Shaping a minibinder against an S-type pyocin domain-containing protein

The surface considered here, on a bacterial S-type pyocin domain-containing protein, was formed mostly by helices and loops, including the N-terminal stretch of the chain shown. It mixed charged side chains with aromatic and aliphatic ones.

Target sequence: MLSSPYGETNAKGKYSGRDYNSDKAGGPIQDLDWKTATIDREGVDKVKLHTGRFGESAENVVMIDRLEKILKGELQPTDTDKRFYTHEIRELERYRAVGVLDGVSPDDDGVTWNNTHTATLEDYKLSSDRSLLYTPEALKAGDE

Starting minibinder, 63 residues: LDLSRFNAAERRVLRAVDREIQRVKRKNRRAQRRKEDIAVPMEEIWRLKNRMIELMEAFDAAR

This is the structural model for those sequences.
Amino acid sequence: MLSSPYGETNAKGKYSGRDYNSDKAGGPIQDLDWKTATIDREGVDKVKLHTGRFGESAENVVMIDRLEKILKGELQPTDTDKRFYTHEIRELERYRAVGVLDGVSPDDDGVTWNNTHTATLEDYKLSSDRSLLYTPEALKAGDE
Amino acid sequence: LDLSRFNAAERRVLRAVDREIQRVKRKNRRAQRRKEDIAVPMEEIWRLKNRMIELMEAFDAAR
């Protein structure tokens, strides 16, 4: 019997180390590559849609500002920008696959987030280290 | 949360439990915005929700 802060789980992520429920993650783990990402307006709008469902965070504001500058040609994308971008879009796809309407935050105490977030990390073979998704400046903004 | 069937004393008790539930949920939502694990495990939230249900049932039974 597996337990976690989010209740019962049935799997552990190979790369993330997180416990989750693979039956409620929006589909099987895939083999995706963040390095091939092309950051465009449609994708940034999806990032804004998905991050916005959770409410504003300083970390996400910093990262979204970076993505806007990348769209304008004012900033070159880093590996962290690509990982953040692809992660948010893929997690949105998994939210849609489990039946959550765009912009809605389920009142399930984080169960849907834990399952989809974990599976998304596994899709890209990432650990749960937040520095993989956030620049040092973004992390510092959240620590204020 | 519909408390209209309860008297003022009952509502005061129920609102206190609800305030604690909301405080815990806010704490957990803050953690999630930062891609951190929830600060308060679901088991504790379930315990609070069950206390709410038990109180409501007790108040209903006393009518």
């Amino acid at each position: 019997m597996l337990s976690s802060p989010y209740g019962e789980t049935n799997a552990k992520g190979k790369y993330s180390g997180r416990d989750y429920n693979s039956d409620k993650a929006g589909g099987p783990i895939q083999d995706l590559d963040w390095k091939t990402a092309t950051i465009d307006r449609e994708g940034v709008d999806k990032v804004k849609l998905h991050t916005g469902r959770f409410g504003e965070s300083a970390e996400n504001v910093v990262m979204i500002d970076r993505l806007e500058k990348i769209l304008k040609g004012e900033l070159q994308p880093t590996d962290t920008d690509k990982r953040f971008y692809t992660h948010e879009i893929r997690e949105l796809e998994r939210y849609r696959a489990v039946g959550v309407l765009d912009g809605v935050s389920p009142d399930d105490d984080g169960v849907t987030w834990n399952n989809t977030h974990t599976a998304t990390l596994e899709d890209y073979k990432l650990s749960s280290d937040r520095s993989l998704l956030y620049t040092p400046e973004a992390l510092k903004a959240g620590d204020e | 949360l519909d408390l209209s069937r309860f008297n003022a004393a009952e509502r005061r008790v129920l609102r206190a439990v609800d305030r604690e539930i909301q405080r815990v949920k806010r704490k957990n939502r803050r953690a999630q915005r930062r891609k951190e694990d929830i600060a308060v495990p679901m088991e504790e939230i379930w315990r609070l929700k069950n206390r709410m249900i038990e109180l409501m049932e007790a108040f209903d039974a006393a009518r």

All structures and outcomes were computed, and none was tested by experiment. Each round applied swaps to the best binder so far, called the template. Swaps always refer to binder residues.

Round 1 combined Q32L, R33W and R34S in the first helix with P41M in the second, and scored below the starting design. Neither binder could be placed reliably on the target, so no contact explained the difference.

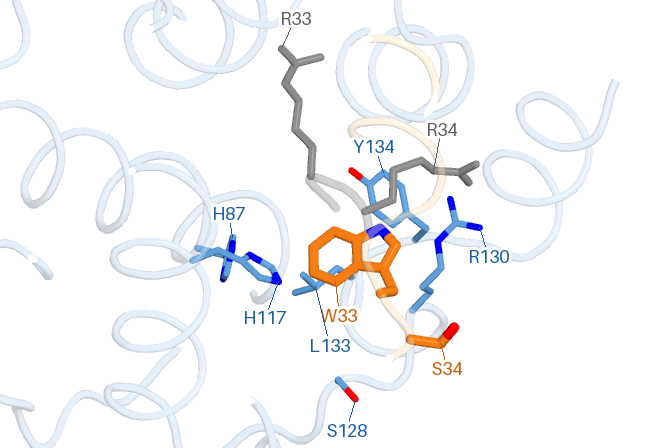
R33W and R34S are shown near target H117, R130 and Y134 with the old binder overlaid on the new pose, old side chains gray, new ones orange and target residues blue. Here and below, any dashes link polar atoms that lie close in one sampled model; a bond that most other predictions lack is treated as absent in the text.

In round 2, Q32S and R34H in the first helix, with K35R and D37A in the connecting loop, reduced predicted binding. The binding mode remained uncertain.

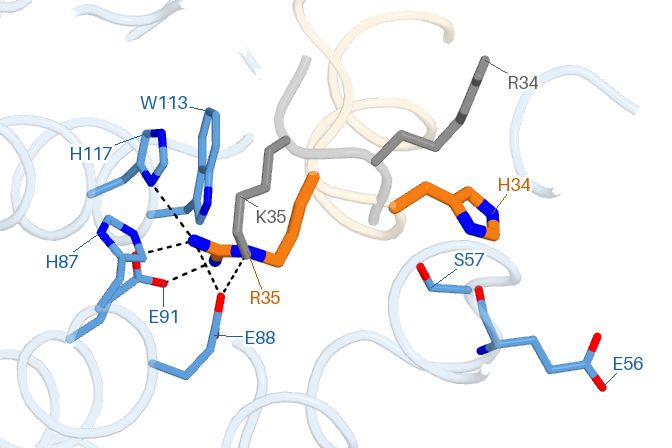
K35R and R34H are shown with target E56, E88 and W113.

Round 3 made R34Y alone and gave a poorer predicted binder. An aromatic ring replaced a positive charge, but there was no dependable pose to interpret.

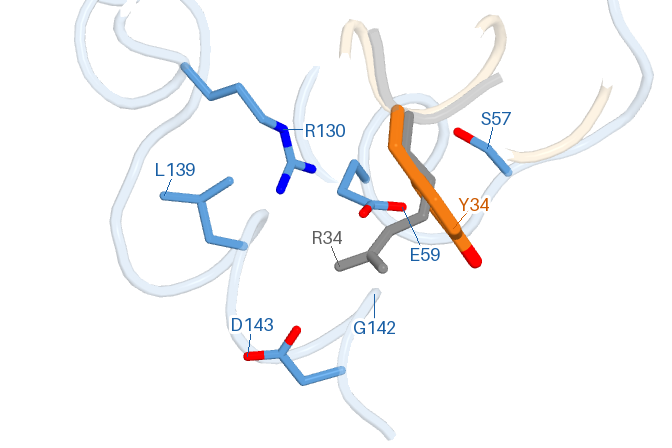
R34Y is shown with target E59, R130 and D143.

Round 4 joined K25Y and R34T in the first helix, I38L in the loop and M42N in the second helix, and scored below the template. Again, placement was unresolved.

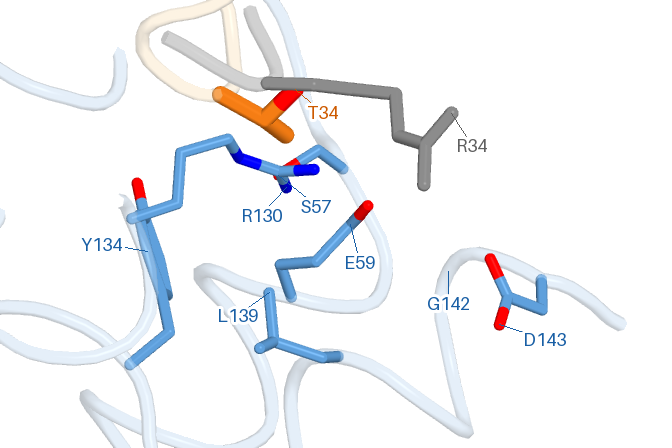
R34T is shown with target E59, R130 and D143.

With K25R in round 5, predicted binding was essentially unchanged. The swap conserved the charge without settling the pose, and the starting design remained the template.

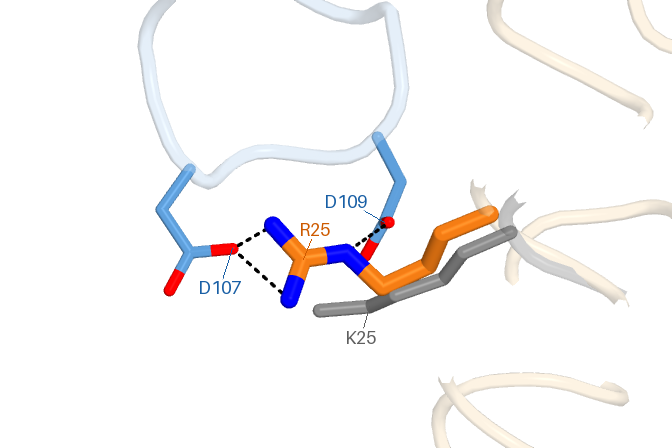
K25R is shown with target D107 and D109.

Round 6 introduced E36I in the loop, and predicted binding was greatly improved. The binder now adopted a well-defined pose, with the isoleucine against target R130. Although glutamate might seem the natural partner for arginine, arginine also has a hydrocarbon stem, which a branched nonpolar side chain could plausibly cover. This design became the template.

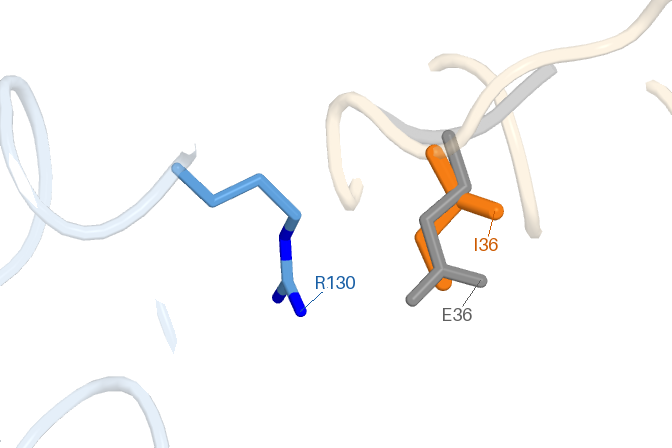
E36I is shown with target R130.

Round 7, K35N in the loop, produced a poorer predicted binder. The lysine had formed a salt bridge with target E88 and lain against W113, H117, L133 and Y134. Asparagine still touched target H117 and hydrogen-bonded to Y134, but lost the rest, while binder R34 no longer rested on target G142. The site appeared to favor both reach and positive charge.

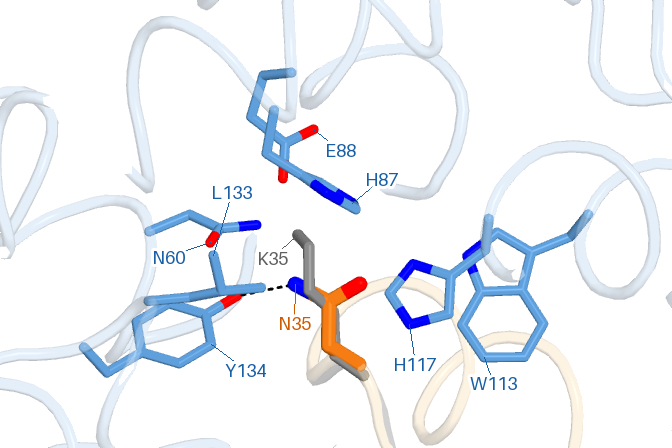
K35N is shown with target E88, H117 and Y134.

In round 8, K25Y alone scored far below the template. This first-helix lysine had paired with target D107 and D109, and with tyrosine the binder had no reliable placement. A neutral ring probably could not replace the attraction to that acidic loop.

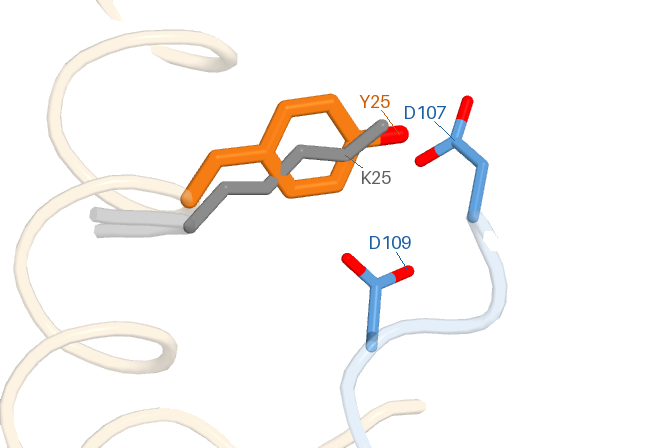
K25Y is shown with target D107 and D109.

Round 9 changed the second helix with M42F, I45N, W46L and I53M, and predicted binding was sharply reduced. Binder M42 had touched target Y6 and V111, I45 had met target D109, and I53 had met target L2. Binder W46 had lain along target L2 to P5, hydrogen-bonding to the backbone. The pose became uncertain, perhaps because leucine lacks tryptophan's broad ring and hydrogen-bond donor, though no swap was isolated.

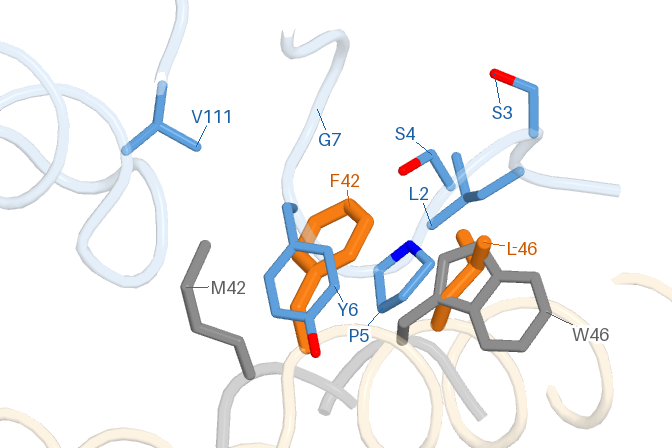
M42F and W46L are overlaid on the earlier pose beside target L2, P5, Y6 and V111.

K49V, in the second helix, made a much poorer predicted binder in round 10. Lysine had touched target L2 and formed a salt bridge with D109, whereas the short, nonpolar valine made no lasting contact. Elsewhere, binder N28 lost its hydrogen bond to target D109, and Q32 shifted from target F54 to G110. New interactions, including binder K35 with target E91, evidently did not compensate.

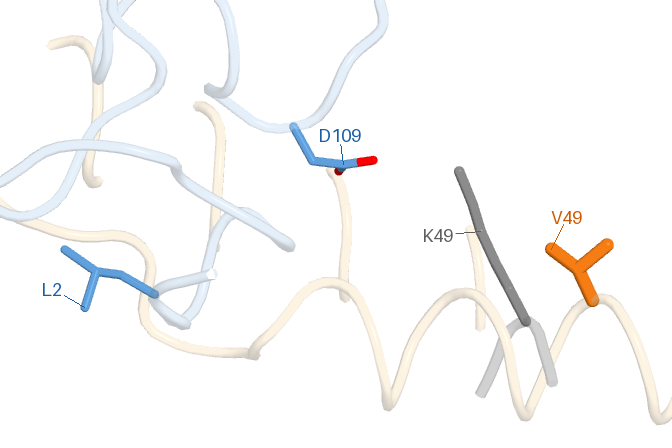
K49V is shown with target L2 and D109.

Round 11 placed Q32F in the first helix and scored far below the template. Glutamine had fitted against target F54 and W113, but the phenylalanine variant could not be positioned with confidence. The ring may have been too bulky, despite its aromatic neighbors.

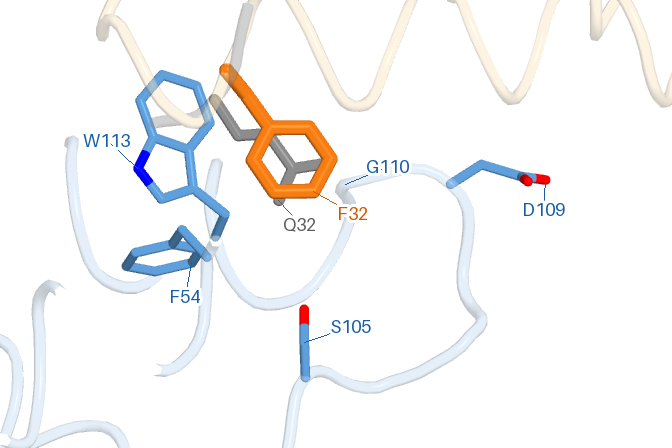
Q32F is shown with target F54 and W113.

In round 12, M42I in the second helix greatly reduced predicted binding. Isoleucine met target P5 and D109 instead of Y6 and V111, and binder A39 also lost touch with target Y6. Methionine's long, flexible shape therefore seemed to matter beyond simple hydrophobicity.

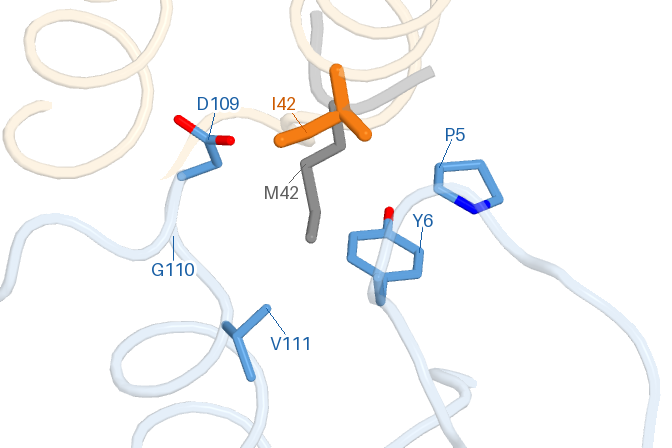
M42I is shown with target P5, Y6, D109 and V111.

Round 13, Q32I, scored about level with the template and was not kept. Isoleucine preserved the contacts with target F54 and W113, and binder M42 additionally touched target P5. Together with the phenylalanine result, this suggested that size mattered more than polarity here.

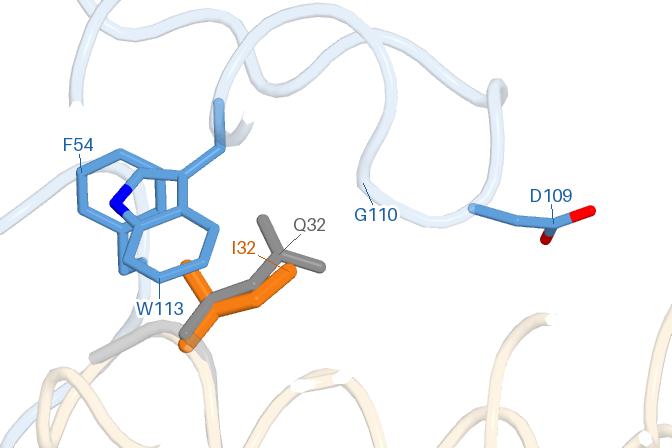
Q32I is shown with target F54 and W113.

Round 14 made N28M in the first helix, and predicted binding was improved. A hydrogen bond to the backbone of target D109 gave way to methionine lying across D109 and G110. Binder M42 and K49 also gained contact with this loop, although binder K35 lost its hydrogen bond to target Y134 and R34 eased off target G142. Closer packing around the loop apparently outweighed these losses, and N28M joined E36I in the template.

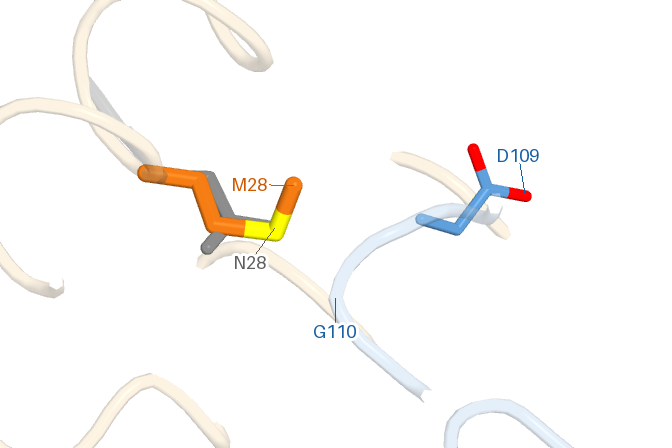
N28M is shown with target D109 and G110.

Round 15 combined K25H, R33H, I38E and A39Y, giving a much poorer predicted binder without a dependable pose. In the template, K25 had paired with target D107, R33 had lain along target F54 to S57, I38 had rested on target G110 and W113, and A39, in the second helix, had touched target Y6. Losing a salt bridge, charging a nonpolar contact or adding bulk could each have contributed.

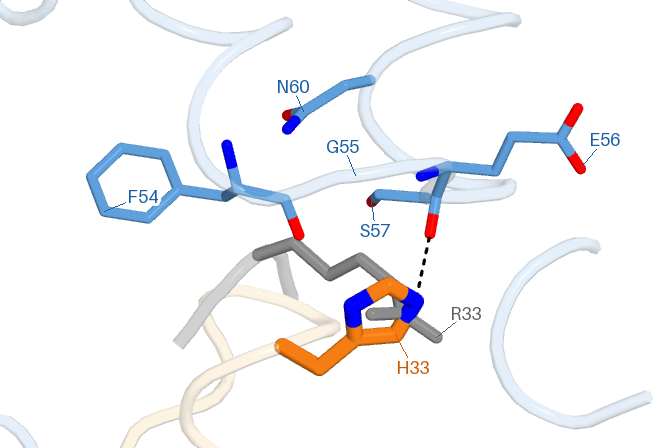
R33H is shown with target F54, E56, S57 and N60.

In round 16, K25F, K35P, I38T and A39P together scored far below the template. The lysines that had paired with target D107 and E88 were gone, and placement became uncertain. The prolines may also have distorted the loop and the start of the second helix.

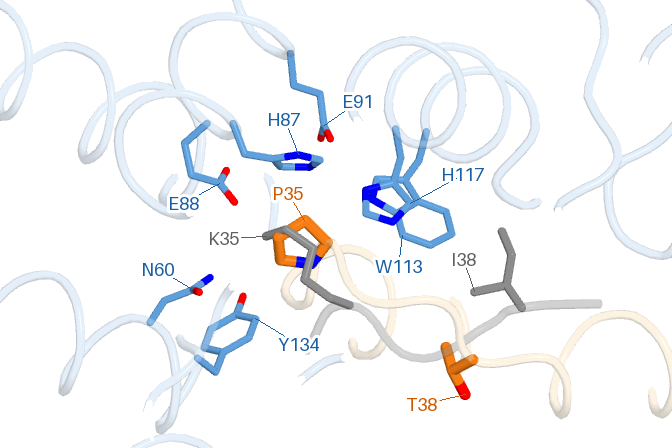
K35P and I38T are shown with target E88, W113 and Y134.

With M28Q, R33D, R34E and I38T in round 17, predicted binding was again greatly reduced. Binder R34 had formed salt bridges with target E59 and D143, despite lying near the positive R130, and binder R33 had touched target E56. Acids at these positions would probably be repelled, which could explain the unresolved pose, although the swaps facing target G110 may have shared the blame.

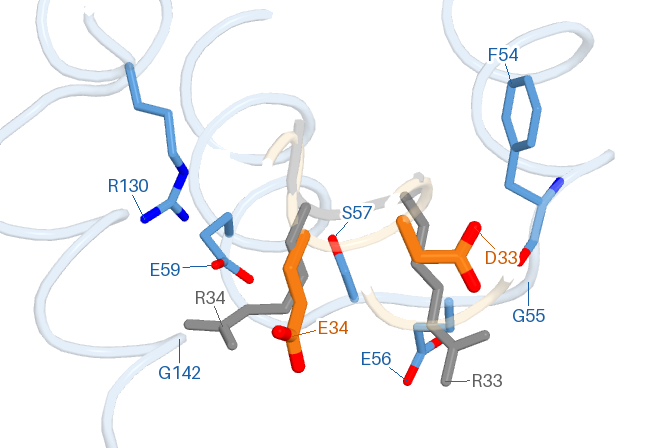
R34E and R33D are overlaid on the earlier pose beside target E56, E59 and R130.

Round 18 joined R33A in the first helix to A39S, I45L and K49H in the second, and yielded a better predicted binder. Alanine gave up much of the arginine's network but kept contact with target F54 and a backbone hydrogen bond to N60. Serine still met target Y6, and leucine still met target D109. Unlike the earlier valine, histidine retained target L2 and D109, with a hydrogen bond replacing the salt bridge. Binder M42 lost contact with target G110. These contacts did not clearly explain the gain, and all four swaps entered the template together.

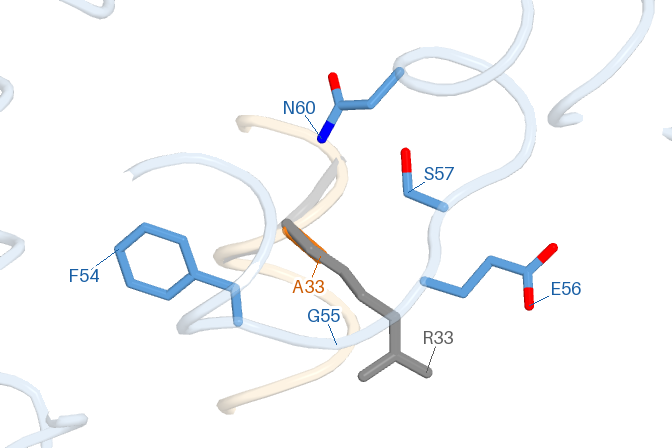
R33A is shown with target F54, S57 and N60.

Round 19 applied A33S, R34G, I38V and the second-helix swap E43V, and scored far below the template. Glycine removed the salt bridges to target E59 and D143, binder V38 kept target W113 but not G110, and binder M42 lost target V111. Binder V43 still touched target P5. Serine's added hydrogen bonds and a new salt bridge from binder K35 to target E91 apparently could not offset the combined losses.

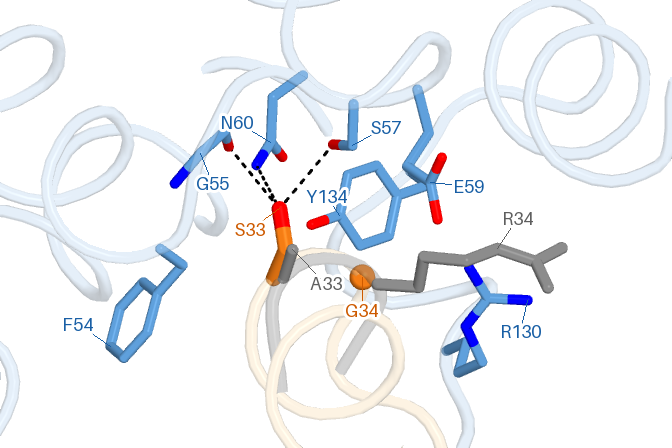
A33S and R34G are shown with target S57, E59, N60 and R130.

The best design was therefore that of round 18, which carried N28M, R33A, E36I, A39S, I45L and K49H. It scored far above the start and had a confidently predicted interface.

Final sequence: LDLSRFNAAERRVLRAVDREIQRVKRKMRRAQARKIDISVPMEELWRLHNRMIELMEAFDAAR

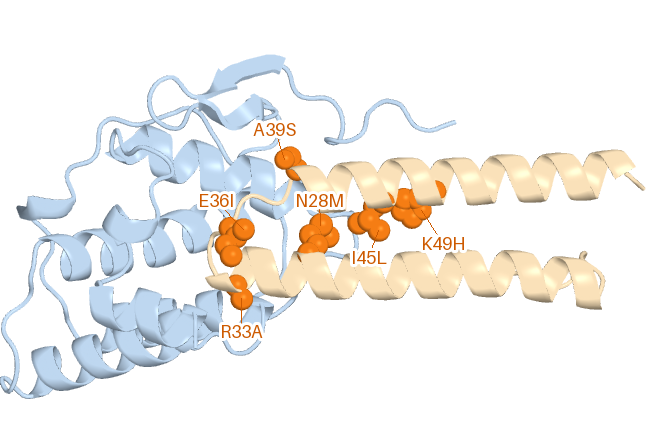
The final complex is shown with the target pale blue, the binder pale orange and side chains that differ from the start as orange spheres.

Overall, the predictions favored a binder that met the target's acidic groups with long, positive side chains: K25 at target D107, R34 at target E59 and D143, and K35 at target E88. They also favored well-fitted nonpolar groups, above all I36 against target R130, along with M28 across target D109 and G110 and a flexible M42 against target Y6 and V111. Binder I38 on target W113 and W46 along the target's N-terminal loop also carried the interface, though they were changed only in combinations. Binder position 49 appeared to need a polar group able to reach target D109, position 32 accepted medium-sized glutamine or isoleucine, and position 33 could be as small as alanine. The predictions argued against aromatic rings at binder positions 25 and 32, a short neutral residue at 35, glutamate at 36, isoleucine at 42 and valine at 49, and, less directly, against acids or prolines in and around the connecting loop.